Shaping a nanobody against a Clostridiaceae FeS cluster biogenesis domain-containing protein

Target sequence: MNIQIDEKVKNFLKKKEKETLTVELQVSDSCCIPASLPHVVMEQPKEPEKYDQFDVEGFTVYVYKGAVVKNALRLVLNNYILFKEIEVEGIQIL

Starting nanobody: DVQLVESGGGLVQPGGSLRLSCAASESIAGIRFLAWYRQGPGEQRELVAVINFLGTGFYADSVKGRFTISRDNAKNMVYLLMSNLRPEDTAVYYCNRLNAGPWGQGTQVTVSS

Predicted starting complex, target first:
């Protein structure tokens, strides 16, 4: 799997003294069709058996086994004025 | 796209509380960030609070500890609970997706003794 971590993400992780990224799929409470939303946390997963583990440039990246990656999985840092959030690109939403 | 309609504004005394409501025209469950903004007299619109799809809230320093943003995906509602209101909280309050337009009419909050 091709995993890319933006420099801004690496710097953010170093500043927070974190070495781990977990890419989750969160299910919305839609009544008819569940919507899966990619979500990134800076902690190890509580259920590691549901994730694939990768070592990327000294960081540990967990990716939910159910995630479908098109070409590459890219981790980006977005600034929303009141907070910053690590987000992921490249996951196909089914 | 989704329409968001604000309500619940009014006249309140300093130190009072008020809950603003935001009704969505369709499901908000898949909307990653929903937000409240406000615009005071002669001021630019400012971001007040954001809630993510997991229910985590983020706040401007000016309202932290006094305001609480929440969402009810089952009812397609976003709320802003305002406590310990001050005259400087006087503004038209707007609900929207984060960094999106267009804007609704908003709901006026006036804090005056």
């Amino acid at each position: 799997m091709n995993i890319q971590i933006d420099e801004k993400v690496k710097n953010f992780l170093k500043k927070k003294e974190k070495e781990t990224l977990t890419v989750e799929l969160q299910v919305s409470d839609s009544c008819c069709i569940p919507a899966s939303l990619p979500h990134v946390v800076m902690e190890q997963p509580k259920e590691p058996e549901k994730y694939d583990q990768f070592d990327v440039e000294g960081f540990t990246v967990y990716v939910y086994k159910g995630a479908v990656v098109k070409n590459a999985l890219r981790l980006v840092l977005n600034n929303y004025i009141l907070f910053k959030e690590i987000e992921v690109e490249g996951i196909q939403i089914l | 796209d989704v329409q968001l309609v604000e309500s619940g504004g009014g006249l309140v005394q300093p130190g009072g509380s008020l809950r603003l409501s935001c009704a969505a025209s369709e499901s908000i469950a898949g909307i990653r960030f929903l937000a409240w903004y406000r615009q005071g007299p002669g001021e630019q619109r400012e971001l007040v609070a954001v809630i993510n799809f997991l229910g985590t809230g983020f706040y401007a320093d000016s309202v932290k500890g006094r305001f609480t943003i929440s969402r009810d995906n089952a009812k397609n509602m976003v709320y802003l609970l305002m406590s310990n209101l001050r005259p400087e909280d006087t503004a038209v309050y707007y609900c929207n997706r984060l960094n999106a337009g267009p804007w609704g009419q908003g709901t006026q909050v006036t804090v005056s003794s």

The site lies mainly on strands of the target. Gln26, Leu37, Pro38 and His39 form one side, near loop residues Ser28 and Asp29. Tyr80, Leu82 and Phe83 form a hydrophobic patch on the other, near Glu85 and Glu87.

Every structure and binding effect here comes from computation, and none is an experimental finding. Numbering runs sequentially along each chain, not by an antibody scheme. Each round mutates the template, the best nanobody so far.

Round 1. The nanobody's Phe33 in CDR1 rests against target Tyr80 and Phe83, and its Val50 in CDR2 also meets Phe83. Does p.Phe33Asn/p.Val50Arg improve binding?

Prediction: no, it binds far worse. No reliable pose emerges. Polar and charged groups probably suit this aromatic patch poorly, though their effects cannot be separated.

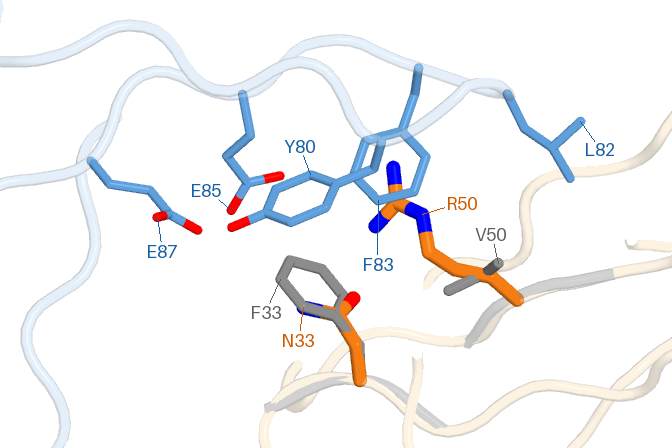
p.Phe33Asn/p.Val50Arg overlaid on the template's pose near target Tyr80 and Phe83, with old side chains gray, new ones orange and target residues blue. Here and below, any dashes link polar atoms that lie close in one sampled model; the text counts only contacts that most of the models share.

Round 2. Phe53 in CDR2 lies against target Gln26, Leu37 and His39. Claim: p.Phe53Asn makes a better binder. Agree or disagree?

Prediction: disagree; it is much worse. The complex becomes uncertain. Small, polar asparagine likely cannot replace the ring's hydrophobic contact.

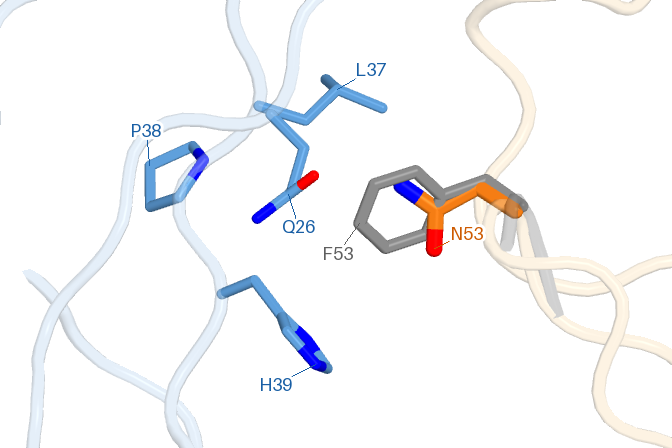
p.Phe53Asn overlaid on the template's pose beside target Gln26, Leu37 and His39.

Round 3. Next to Phe53, the nanobody's Leu54 contacts target Gln26 and His39. Would ordering p.Phe53Met/p.Leu54Thr give us a better binder?

Prediction: no, a far worse one. It has no dependable placement. Flexible methionine and shorter threonine may each loosen the fit.

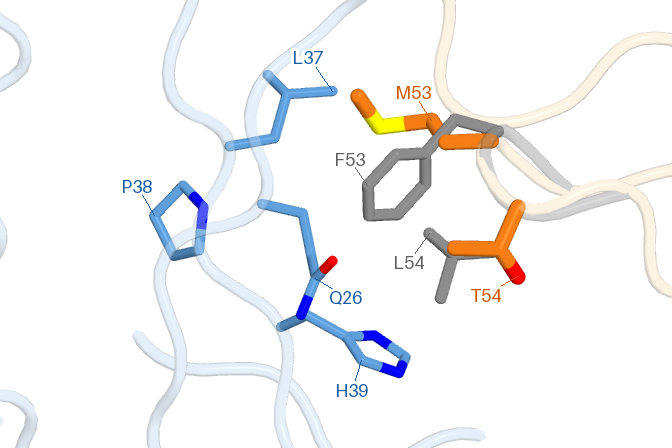
p.Phe53Met/p.Leu54Thr overlaid on the template's pose near target Gln26, Leu37 and His39.

Round 4. In CDR1, Ala29 grazes target Ser28, Asp29 and Leu37, while Arg32 hydrogen-bonds to the backbone of target Pro38. What does p.Ala29Ser/p.Arg32Met do to affinity?

Prediction: it lowers it sharply. The binding geometry is unresolved. Methionine's side chain cannot donate that hydrogen bond, a plausible cause, although serine may contribute.

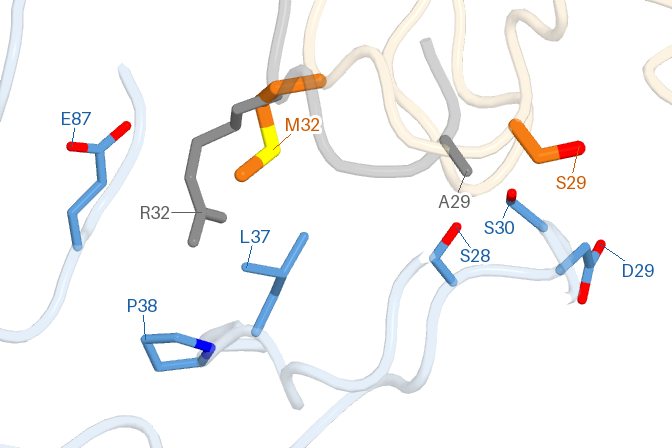
p.Ala29Ser/p.Arg32Met near target Ser28, Asp29 and Pro38.

Round 5. Leu54 meets target Gln26 and His39, and Asn99 in CDR3 brushes target Tyr80. Does p.Leu54Glu/p.Asn99Asp strengthen binding?

Prediction: no, binding falls steeply. No convincing complex forms. Two new carboxylates may be costly to strip of water, and one replaces a hydrophobic contact.

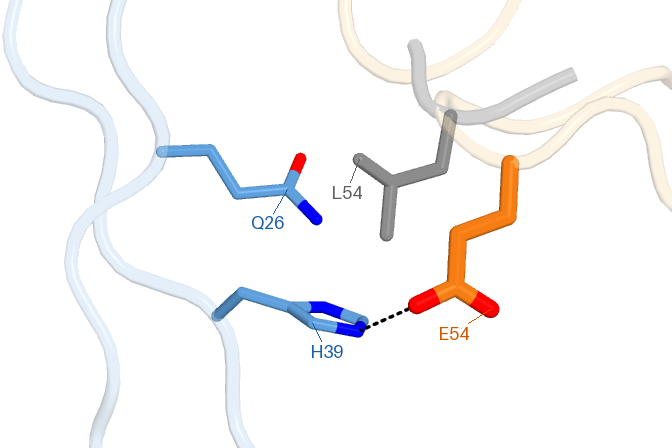
p.Leu54Glu beside target Gln26 and His39.

Round 6. Take Asn99 alone, with its light touch on target Tyr80. Claim: p.Asn99Tyr beats the template. Agree?

Prediction: disagree; it binds far worse. The model cannot settle on a pose, and so faint an original contact does not explain why.

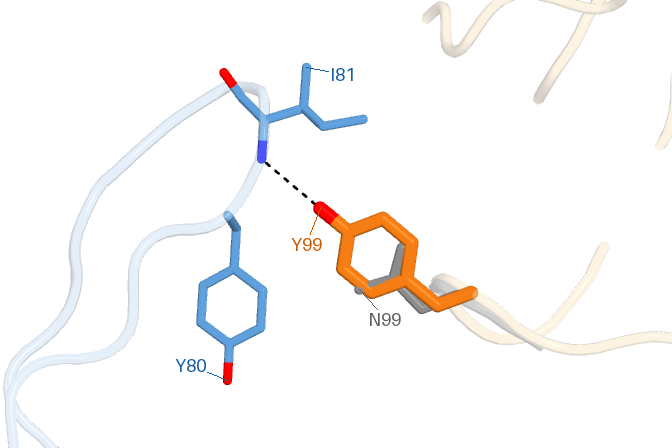
p.Asn99Tyr near target Tyr80 and Ile81.

Round 7. Gly30 in CDR1 hardly reaches target Leu37, and Phe58 in CDR2 leans on target Phe83. Would p.Gly30Leu/p.Phe58Tyr be a better binder to order?

Prediction: yes, a better one. Leu30 nestles against target Ser28, Ala35 and Leu37, while Tyr58 keeps the Phe83 contact. Filling the space beside glycine plausibly helps, but neither mutation is tested alone. Both enter the template.

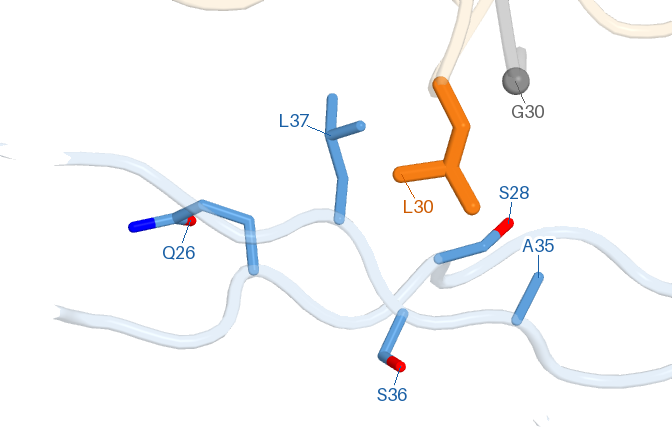
p.Gly30Leu among target Ser28, Ala35 and Leu37.

Round 8. Phe53 still sits against target Gln26, Leu37 and His39. What does p.Phe53Leu do to affinity?

Prediction: nothing meaningful. Leucine keeps all three partners, while the nanobody's Leu30 gains target Gln26 and its Leu98 gains target Phe83. A branched hydrophobe apparently serves as well as a ring. The template stays.

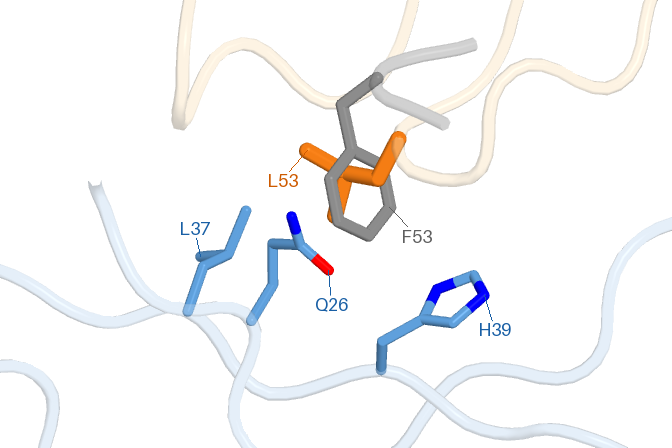
p.Phe53Leu beside target Gln26, Leu37 and His39.

Round 9. Phe33 now contacts target Tyr80, Phe83 and Glu85, and Phe53 meets target Gln26, Leu37 and His39. Does p.Phe33Met/p.Phe53Met bind better?

Prediction: no, much worse. Its position on the target is uncertain. Hydrophobicity alone seems insufficient, and two flexible chains may lack the shape these contacts need.

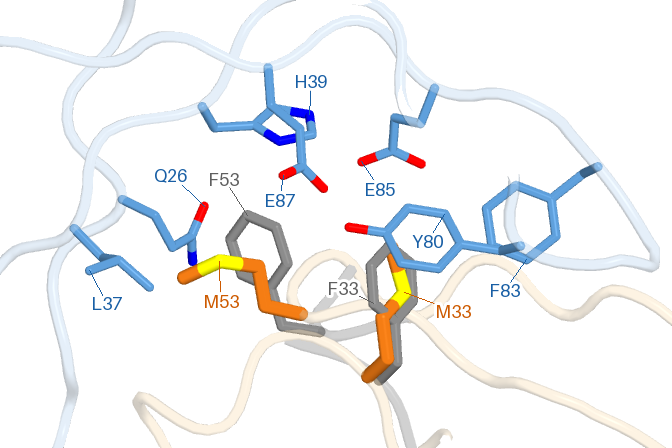
p.Phe33Met/p.Phe53Met near target Leu37, His39, Tyr80 and Phe83.

Round 10. Return to Leu54, against target Gln26 and His39. Claim: p.Leu54Gly improves on the template. Agree or disagree?

Prediction: disagree; it binds worse. Glycine only skims His39. The nanobody's Asn52 gains a hydrogen bond to target Glu85 and its Leu98 reaches target Phe83, but these apparently cannot repay the lost packing.

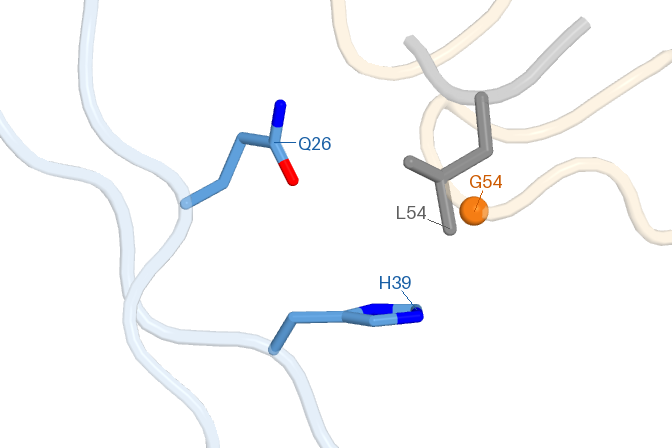
p.Leu54Gly beside target Gln26 and His39.

Round 11. Again, Phe33 touches target Tyr80, Phe83 and Glu85, and Phe53 touches target Gln26, Leu37 and His39. Would ordering p.Phe33His/p.Phe53Leu get us a better binder?

Prediction: yes, it would. His33 keeps both aromatic partners and hydrogen-bonds to Glu85, while Leu53 retains its neighbors. The nanobody's Asn52 also bonds to Glu85 and its Leu98 gains Phe83, though its Leu30 loses Leu37. Since p.Phe53Leu alone is neutral, histidine probably supplies the gain, offering both a ring and a hydrogen-bond donor. Both mutations carry forward.

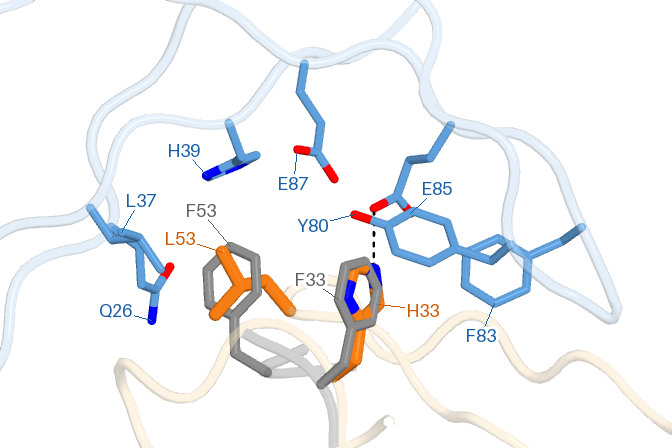
p.Phe33His/p.Phe53Leu near target Leu37, His39, Tyr80, Phe83 and Glu85.

Round 12. Asn52 in CDR2 now hydrogen-bonds to target Glu85. What does p.Asn52Pro do to affinity?

Prediction: it lowers it. Proline has no donor and scarcely meets Glu85. His33 adds packing with that glutamate, but Leu53 loses target Leu37, so proline may also distort the loop.

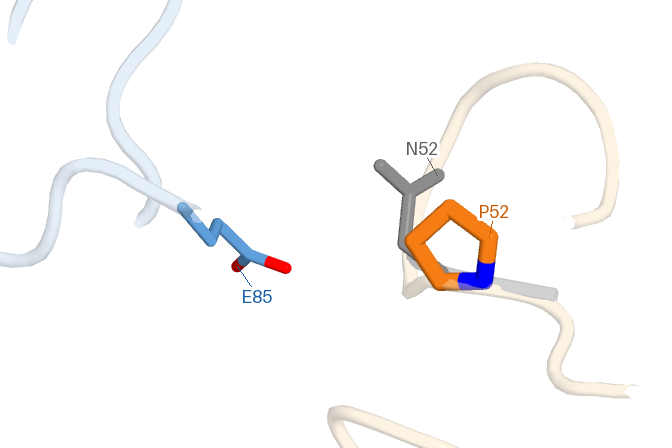
p.Asn52Pro beside target Glu85.

Round 13. Arg32 lies along target Leu37 and bonds to the Pro38 backbone, while Leu98 in CDR3 contacts target Tyr80 and Phe83. Does p.Arg32Lys/p.Leu98Phe improve binding?

Prediction: no, it binds far worse. Lys32 keeps Leu37 but trades the backbone bond for a salt bridge with target Glu87. Phe98 keeps both aromatic partners. Positive charge may be no substitute for arginine's geometry, though the bulkier Phe98 could also hurt.

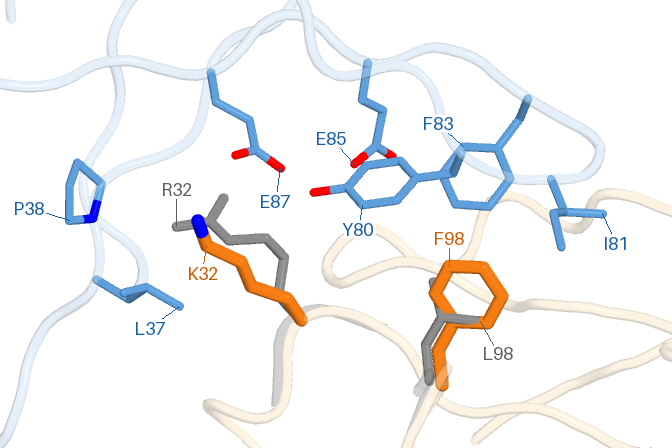
p.Arg32Lys/p.Leu98Phe near target Pro38, Tyr80, Phe83 and Glu87.

Round 14. Arg32 holds target Leu37 and Pro38, and Leu53 meets target Gln26, Leu37 and His39. Claim: p.Arg32Lys/p.Leu53Arg is the better binder. Agree?

Prediction: disagree; it is much worse. Lys32 merely grazes target Glu87. Arg53 touches Leu37 and hydrogen-bonds to the Pro38 backbone and His39. The nanobody's His33 and Tyr58 gain contacts with target Glu85, while its Leu30 loses target Ser36. The new bonds may not repay losing Arg32's hold and burying a charge at 53.

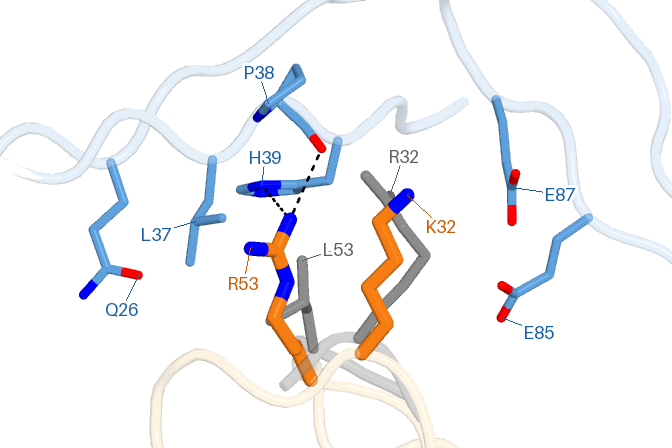
p.Arg32Lys/p.Leu53Arg near target Leu37, Pro38, His39 and Glu87.

Round 15. Leu30 fits against target Gln26, Ser28, Ala35 and Ser36, and Arg32 engages target Leu37 and Pro38. Would ordering p.Leu30Ile/p.Arg32Gln give a better binder?

Prediction: no, a far worse one. Ile30 exchanges those partners for Leu37, and Gln32 only brushes target Glu85 and Glu87. Tyr58 gains a bond to Glu85, but both mutated positions lose their original contacts, so either may be responsible.

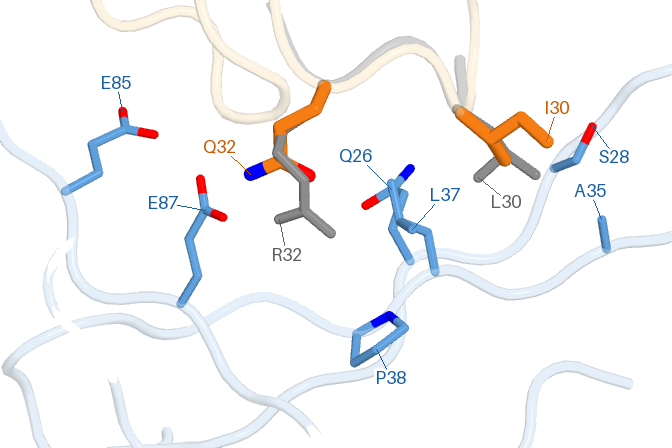
p.Leu30Ile/p.Arg32Gln near target Ser28, Ala35, Leu37 and Pro38.

Round 16. The nanobody's Ala29 now makes only glancing contact with target Gln26. What does p.Ala29Asn do to affinity?

Prediction: it raises it. Asn29 hydrogen-bonds through its backbone to Gln26, bonds to the backbone of target Val27, and rests against target Asp29. The nanobody's Ser27 gains a bond to Asp29, and its His33 settles against Glu85. The short amide seems well sized to fasten CDR1 here. This becomes the template.

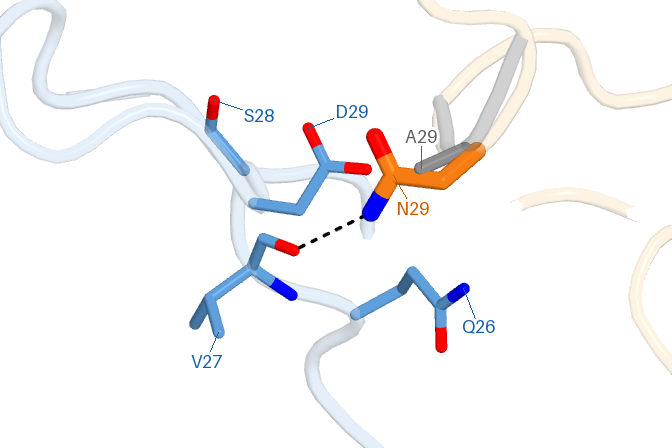
p.Ala29Asn beside target Gln26, Val27 and Asp29.

Round 17. Asn29 engages target Gln26, Val27 and Asp29, and Tyr58 leans on target Phe83. Does p.Asn29His/p.Tyr58Met bind better?

Prediction: no, binding drops greatly. His29 contacts only target Ser28, while Met58 keeps Phe83. Ser27 loses its bond to target Asp29, and His33's packing and Asn52's bond with target Glu85 disappear. The broken polar network is a likely cause, but we cannot assign it to one mutation.

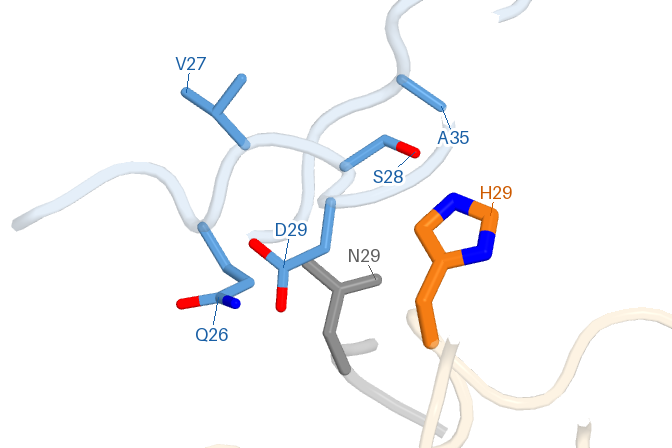
p.Asn29His near target Gln26, Val27, Ser28 and Asp29.

Round 18. Asn29 has those same contacts, and Tyr59 in CDR2 just reaches target Leu82. Claim: p.Asn29Gln/p.Tyr59Ser outperforms the template. Agree or disagree?

Prediction: disagree; it binds worse. Gln29 touches target Ser28 and bonds to the side chain and backbone of target Asp29, but the bonds to Gln26 and Val27 vanish, as does Ser27's to Asp29. Ser59 remains marginal. Glutamine's extra carbon may misplace the amide, although Ser59 could contribute.

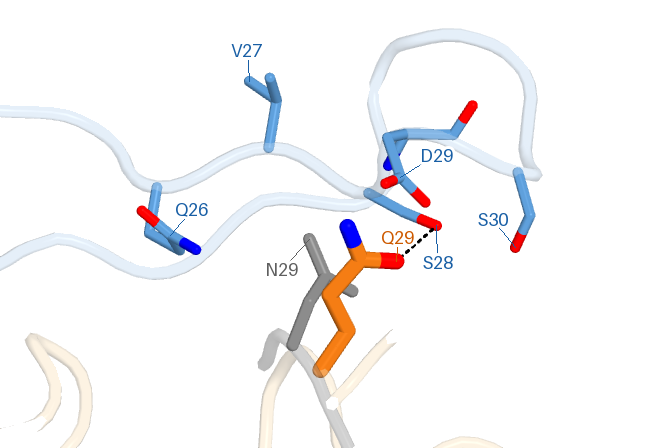
p.Asn29Gln near target Gln26, Val27, Ser28 and Asp29.

The best design is therefore the round 16 template, p.Ala29Asn/p.Gly30Leu/p.Phe33His/p.Phe53Leu/p.Phe58Tyr. It is predicted to bind far better than the starting nanobody, with a confidently modelled interface.

Final sequence: DVQLVESGGGLVQPGGSLRLSCAASESINLIRHLAWYRQGPGEQRELVAVINLLGTGYYADSVKGRFTISRDNAKNMVYLLMSNLRPEDTAVYYCNRLNAGPWGQGTQVTVSS

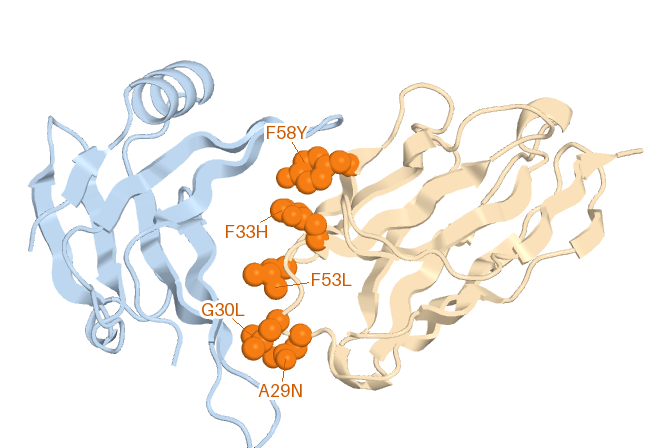
The final complex, with the target pale blue, the nanobody pale orange and side chains that differ from the start as orange spheres.

So what does this target want? In CDR1, the predictions favor a short amide at 29 for target Gln26 and Val27, supported by Ser27 bonding to target Asp29. They favor leucine at 30 against target Ser28, Ala35 and Ser36, and arginine at 32 for the target's Pro38 backbone. Every design lacking that arginine fares far worse, although each carries a second mutation. At 33 they favor histidine, whose ring meets target Tyr80 and Phe83 while bonding to Glu85, alongside the nanobody's Asn52.

Elsewhere they favor hydrophobic packing: leucine or phenylalanine at 53 and leucine at 54 around target His39, and Val50, Tyr58 and Leu98 around target Phe83. Framework Leu47 covers target Leu82 but is never varied.

The predictions argue against asparagine at 53, glycine at 54, proline at 52 and tyrosine at 99. Less certainly, since the evidence comes from paired mutations, they discourage larger side chains than asparagine at 29, and methionine or new charges at the packing positions. A new hydrogen bond or salt bridge is no guarantee of better predicted binding when it displaces a contact that already fits.